Substitutions in a minibinder against a fucolectin-like protein

The target is a fucolectin-like protein from Cyprininae, possibly a single domain of it.

Target sequence: MNMRVVFKSLLFLLGFFSVQTKGGTEVNIATWGKANQSTQAYNWYPSNALDGKNSTCTHTDVQSDPWWKLDLMKTYSVNRVTITNRHDCCSYRINGSEIRVGNNSSDLFRNPVCAVVSSIPAGATYSYSCGGMKGRYVTVNIPGTSKILTLCEVEVYVIFPGNSEPQSKCLLAQIRAKQSLFPRPKCRKE

Starting binder sequence: MSNLPFDFEREYRELLHQLENPADLRALERAIRDAERFFRRYKAAPGATPEDKEKALRLQNALDDAKAKAAKMRREERARRGGGQ

Predicted complex (target, then binder):
Amino acid sequence: MNMRVVFKSLLFLLGFFSVQTKGGTEVNIATWGKANQSTQAYNWYPSNALDGKNSTCTHTDVQSDPWWKLDLMKTYSVNRVTITNRHDCCSYRINGSEIRVGNNSSDLFRNPVCAVVSSIPAGATYSYSCGGMKGRYVTVNIPGTSKILTLCEVEVYVIFPGNSEPQSKCLLAQIRAKQSLFPRPKCRKE
Amino acid sequence: MSNLPFDFEREYRELLHQLENPADLRALERAIRDAERFFRRYKAAPGATPEDKEKALRLQNALDDAKAKAAKMRREERARRGGGQ
């Protein structure tokens, strides 16, 4: 029996439309924020997770409980987070990472866990649903001793109102236009 | 203080620096070979303290990173000479 099909139908019948509606535009807002990390090895800066290049990565030192933090500059409802893992070696290092979303700036480990990363194949990108968790800070951390955190790309997706489906083009201009009384331009799909 | 039969602390510091700060591919490849020799001696010797083991873990991680970097640099060198194959 397909439990996913049954649950979707039941949710629809029970009036969970606000959870299932497709009325918004999903926008990656990670590049609107500022990244930091707990320590740094090499010239693998925390901003390397935000540069749109899967070939550049962040890298902490070997430490207990390493973390990478993205300050989104204000509170958003985070729909999902994607993580691209290191491709050239050491893909196991990320295993057991926690993705957290919250508003605590001084103790990141008090922010709620959105998801746990069991594993990501080398060079692969996995997506983790955060279900609209509200937070200013998105973090990735690895609990335990003698850990290294490497992240080659992190994307943070927030849903904004609108009936356009394409989300990856001229998005900043569209969002600014939402605050005006004029019609928003549609971004070209290319 | 290390009880190993060689100057673990000095070799550790020198190798870590060489692996993390190579001037070029040739220097990086030398550092990799030197680190591999270091680990053969380290694994064969008794007397490692818990502090030595922590540093050896750090050096092993630097060696793993260095090998990946060297492989990338060799691919880039071949692509320049061979037209991107």

All structures and effects on binding here are computed estimates, and none has been tested by experiment.

In the first trial, does Ala68Gly weaken or strengthen the starting binder's grip? Prediction: it weakens it greatly. Ala68, on the binder's third helix, rests against the target's Asp88 and Cys89, while the glycine variant has no reliable bound position. Glycine removes the methyl group and favors a helix less, so both fit and helix stability may suffer. The starting design remains the template, the best design so far.

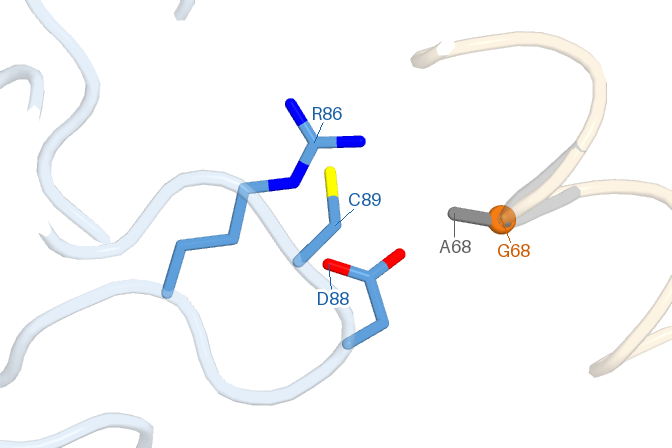
Ala68Gly overlaid on the earlier pose near target Arg86, Asp88 and Cys89, with the old side chain gray, the new one orange and target residues blue. Dashes in these pictures mark polar contacts in a single prediction; a bond that most other predictions lack is treated as absent in the text.

Does Glu20Asp + Ala62Glu bring stronger binding than the template's? Prediction: no, binding weakens sharply. Glu20, on the binder's first helix, lies against the target's Tyr42, and Ala62, on the third, grazes the same ring. With one shortened and the other made larger and charged, no convincing complex forms. Either change could be responsible, and both are dropped.

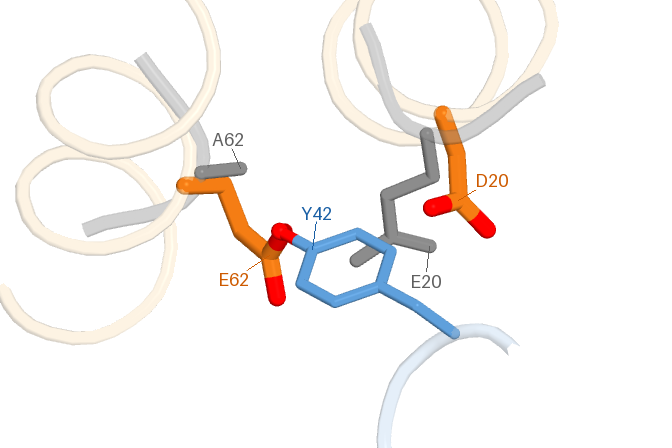
Glu20Asp + Ala62Glu beside target Tyr42.

Does Arg58Met do anything to binding? Prediction: yes, it weakens it severely. Arg58, on the binder's third helix, only brushes the target's Val62, yet with uncharged methionine the binder's placement becomes uncertain. So faint a contact does not explain the loss. Arg58 stays.

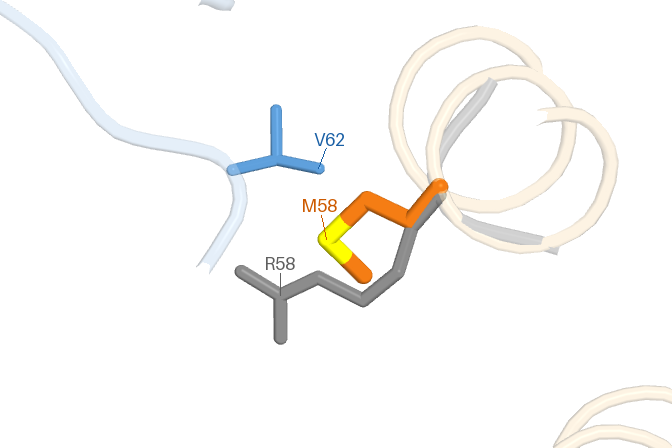
Arg58Met overlaid on the earlier pose near target Val62.

Is the grip looser or tighter with Glu20Ile + Asn61Gln? Prediction: far looser. In the template, Glu20 meets the target's Tyr42, while Asn61, on the third helix, hydrogen-bonds to the target's Arg93 and leans on Ile148. The variant has no dependable pose. Glutamine's extra length might misplace the amide, or branched isoleucine might fit poorly, but the trial cannot separate the two. Neither is kept.

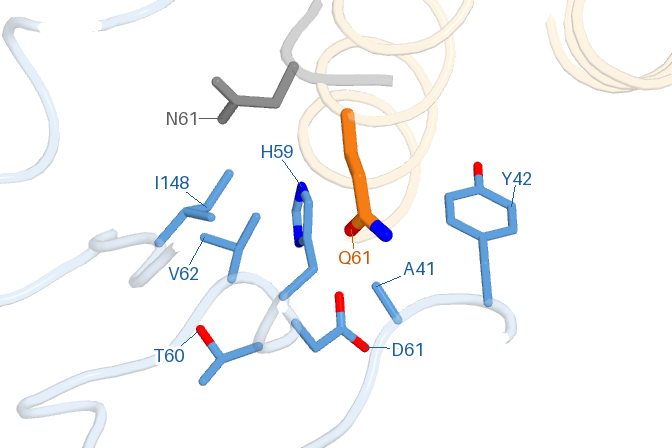
Asn61Gln among target residues including Tyr42, His59, Val62 and Ile148.

Does Asp65Arg give stronger binding than the template? Prediction: no, much weaker. Asp65, on the binder's third helix, forms salt bridges with the target's Arg86 and Arg93, hydrogen-bonds to His59 and Tyr42, and sits against the Tyr42 side chain. The arginine variant finds no clear way to dock, probably because it brings a long, positive side chain to a site already rich in positive charge. Asp65 is retained.

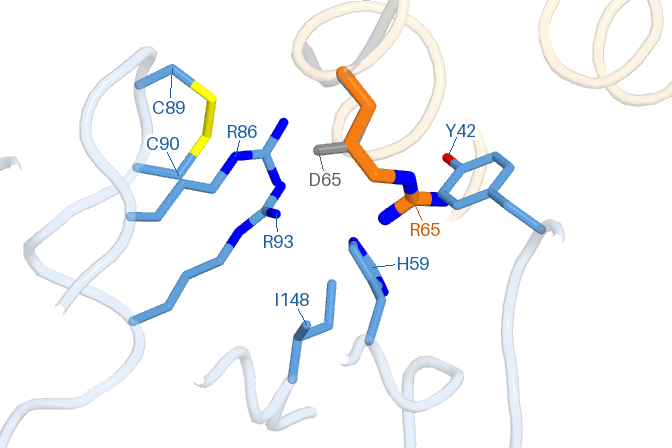
Asp65Arg overlaid on the earlier pose, with target residues including Tyr42, His59, Arg86 and Arg93.

Does Asn61Tyr have any effect on binding? Prediction: yes, it strengthens it. Like asparagine, the binder's Tyr61 contacts the target's Ile148, but it also reaches Val62 and hydrogen-bonds to the backbone of Ser146. A hydrogen bond to the target's Arg93 remains, made through the binder's backbone. Tyrosine seems well suited here, with a ring to cover nonpolar side chains and a hydroxyl for a polar partner. This variant becomes the template.

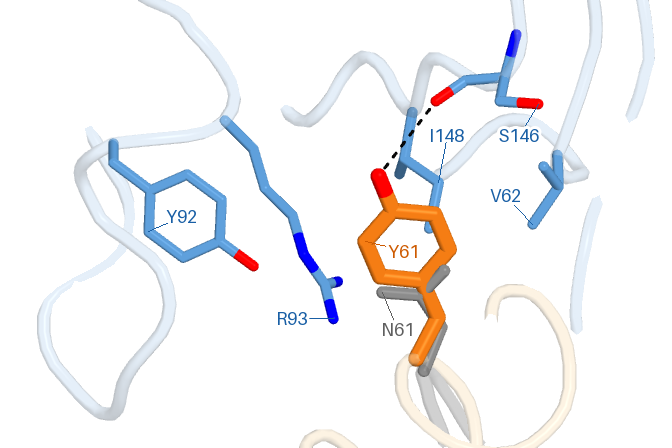
Asn61Tyr with target Val62, Tyr92, Arg93, Ser146 and Ile148.

Does Glu20Leu weaken or strengthen the grip? Prediction: neither, it is essentially unchanged. Leucine lies against the target's Tyr42 as glutamate does, which suggests that this contact needs no negative charge and gains little from a greasier side chain. The template keeps Glu20.

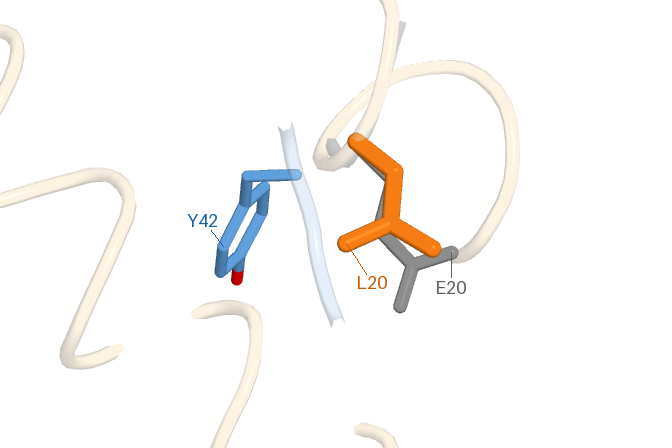
Glu20Leu next to target Tyr42.

Does Glu20Lys improve on the template's binding? Prediction: yes, stronger binding results. Lysine preserves the contact with the target's Tyr42 and adds a salt bridge to the target's Asp61. Elsewhere, the binder's Arg58 settles against the target's Val62 and hydrogen-bonds to its backbone. Since neutral leucine makes no difference, the benefit plausibly comes from placing a positive charge near an aspartate. Lys20 joins the template.

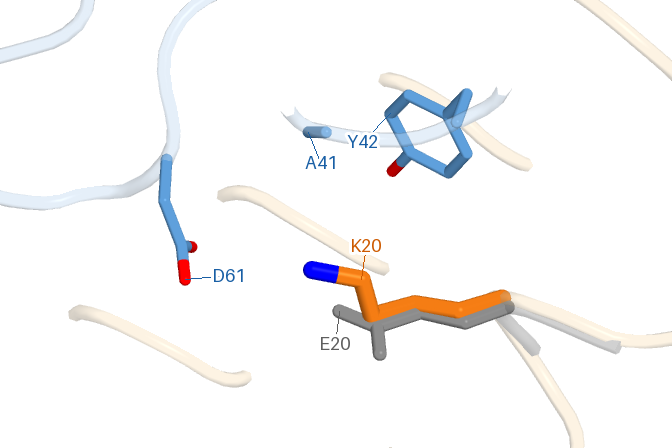
Glu20Lys with target Ala41, Tyr42 and Asp61.

Does Ala62Val change binding at all? Prediction: yes, it weakens it. Alanine and valine both make only glancing contact with the target's Tyr42, so the contacts offer no explanation. Valine's branched side chain is less comfortable in a helix, which may contribute. The binder keeps Ala62.

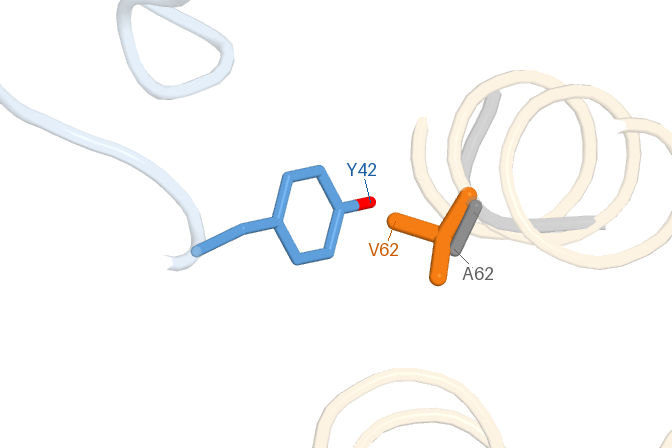
Ala62Val near target Tyr42.

Does Glu54Ala loosen or tighten the binder's hold? Prediction: neither, it stays about the same. Glu54, on the third helix, just skims the target's Ser146, and alanine makes no lasting contact. That marginal touch appears dispensable, and the template is unchanged.

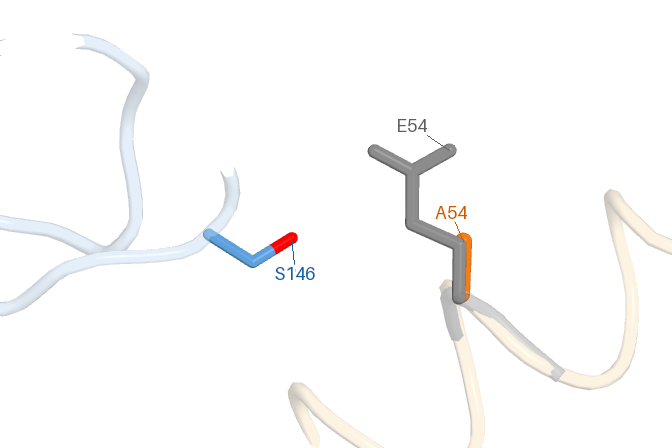
Glu54Ala near target Ser146.

Does Lys53Arg bring stronger binding? Prediction: no, binding roughly matches the template's. Neither side chain at this third-helix position engages the target consistently, and the positive charge is conserved, so the interface has little to respond to. Lys53 stays.

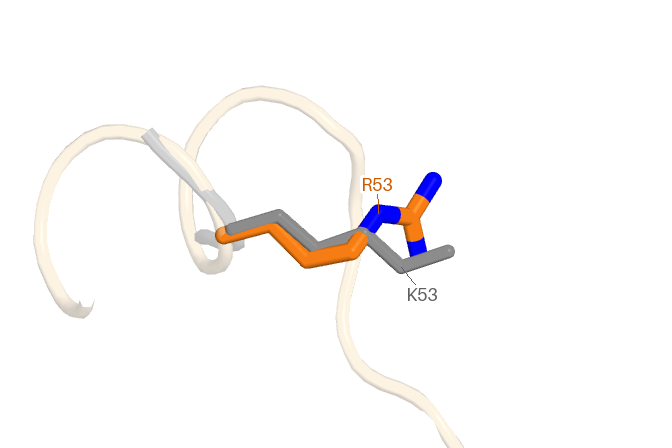
Lys53Arg, with no target residue close enough to be drawn.

Does Arg58Ala make any difference to binding? Prediction: not really, it is neutral. Alanine gives up the hydrogen bond to the backbone of the target's Val62 and keeps only a light touch on that residue. Arginine's contacts therefore seem to add little in this template. The earlier loss with methionine, in the starting design, may reflect that side chain or a more fragile interface. The substitution is not adopted.

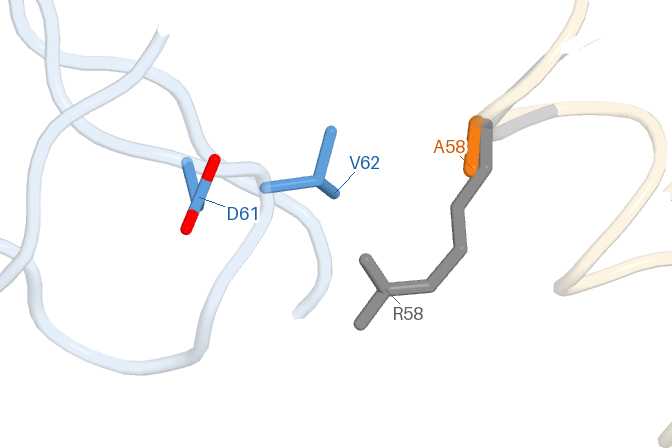
Arg58Ala with target Asp61 and Val62.

Does Leu57Glu weaken or strengthen the grip? Prediction: it weakens it drastically. Leu57, on the binder's third helix, scarcely meets the target's Ser146, yet the glutamate variant cannot be placed with confidence. The contact alone does not account for this. Perhaps leucine supports the binder's own fold, or a charge is unwelcome here. Leu57 is retained.

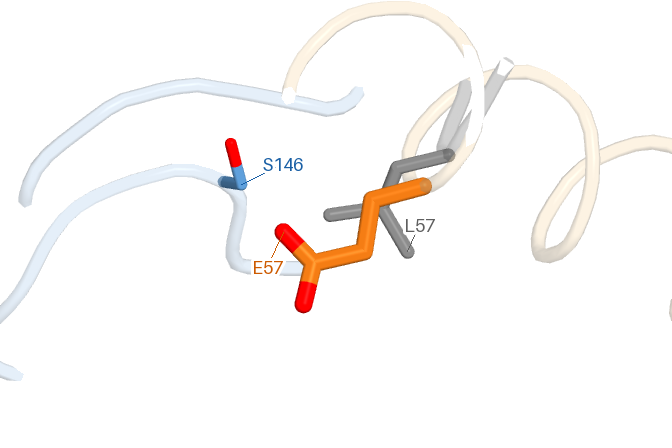
Leu57Glu near target Ser146.

Does Glu14Arg + Lys69Phe bind more strongly than the template? Prediction: yes, it does. Position 14, on the first helix, has no persistent target contact before or after. On the third helix, Lys69 has none either, but phenylalanine nestles against the target's Tyr42 and Trp44, while the binder's Lys20 loses its contact with Tyr42. The new aromatic packing is a plausible source of the gain, though neither substitution is tested alone. Both enter the template.

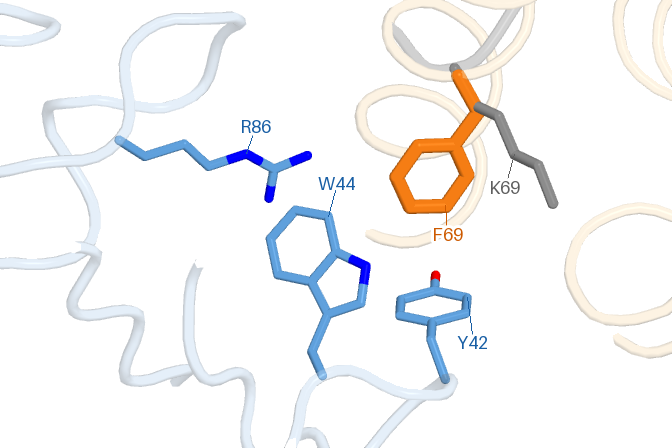
Lys69Phe with target Tyr42, Trp44 and Arg86.

Does Glu54Ala + Arg58Ala affect binding? Prediction: not really, it is about level. The faint touch on the target's Ser146 disappears, as does the hydrogen bond to the backbone of Val62, although Ala58 still sits against that valine. As in the single trials, these long, charged side chains appear to contribute little. The template stays as it is.

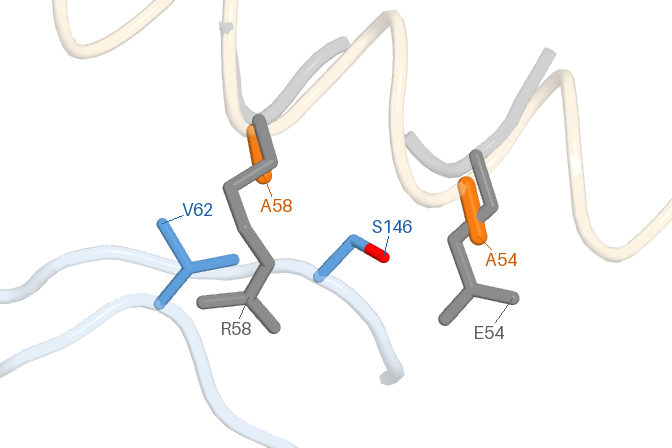
Glu54Ala + Arg58Ala with target Val62 and Ser146.

Is the grip weaker or stronger with Tyr61Glu + Asp65Glu? Prediction: far weaker. The variant has no trustworthy bound arrangement. It removes the ring that covers the target's Val62 and Ile148, and lengthens the acid that pairs with Arg86 and Arg93. Lost packing, a displaced carboxylate or both could be the cause, so neither substitution can be singled out. Both are discarded.

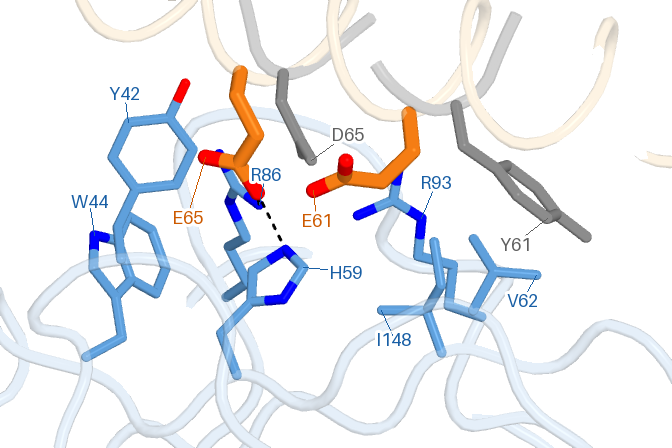
Tyr61Glu + Asp65Glu among target residues including His59, Val62, Arg86, Arg93 and Ile148.

The best design overall carries Glu14Arg + Glu20Lys + Asn61Tyr + Lys69Phe. It has a confidently modeled interface and is predicted to bind far more strongly than the starting binder.

Final binder sequence: MSNLPFDFEREYRRLLHQLKNPADLRALERAIRDAERFFRRYKAAPGATPEDKEKALRLQYALDDAKAFAAKMRREERARRGGGQ

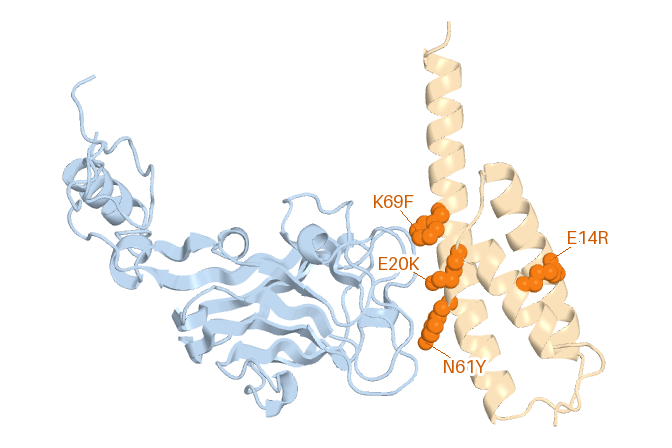
The final complex, with the target pale blue, the binder pale orange and side chains that differ from the start as orange spheres.

For this largely loop-built site, the predictions favor a binder that works mainly through one face of its third helix. At the center is aspartate at binder position 65, engaging the target's Tyr42, His59, Arg86 and Arg93. Aromatic residues flank it: tyrosine at 61 covers the target's Val62 and Ile148 and bonds to the Ser146 backbone, while phenylalanine at 69, tested only alongside Arg14, meets Tyr42 and Trp44. Alanine at 68 supplies a small contact with the target's Asp88 and Cys89.

Around the edge, the predictions favor lysine at binder position 20, which reaches the target's Asp61 when introduced, although it is not among the final design's main contacts. Position 58 lies against the target's Val62, where arginine and alanine serve about equally in the improved designs. Position 53 tolerates arginine, and 54 tolerates alanine.

The predictions argue against arginine at 65, glycine at 68, glutamate at 57, valine at 62 and, at least in the starting design, methionine at 58, as well as replacing Tyr61 and Asp65 together with glutamates. Leu57 and Ala62 are worth preserving even though they hardly reach the target, because a light contact does not guarantee that a position is free to change.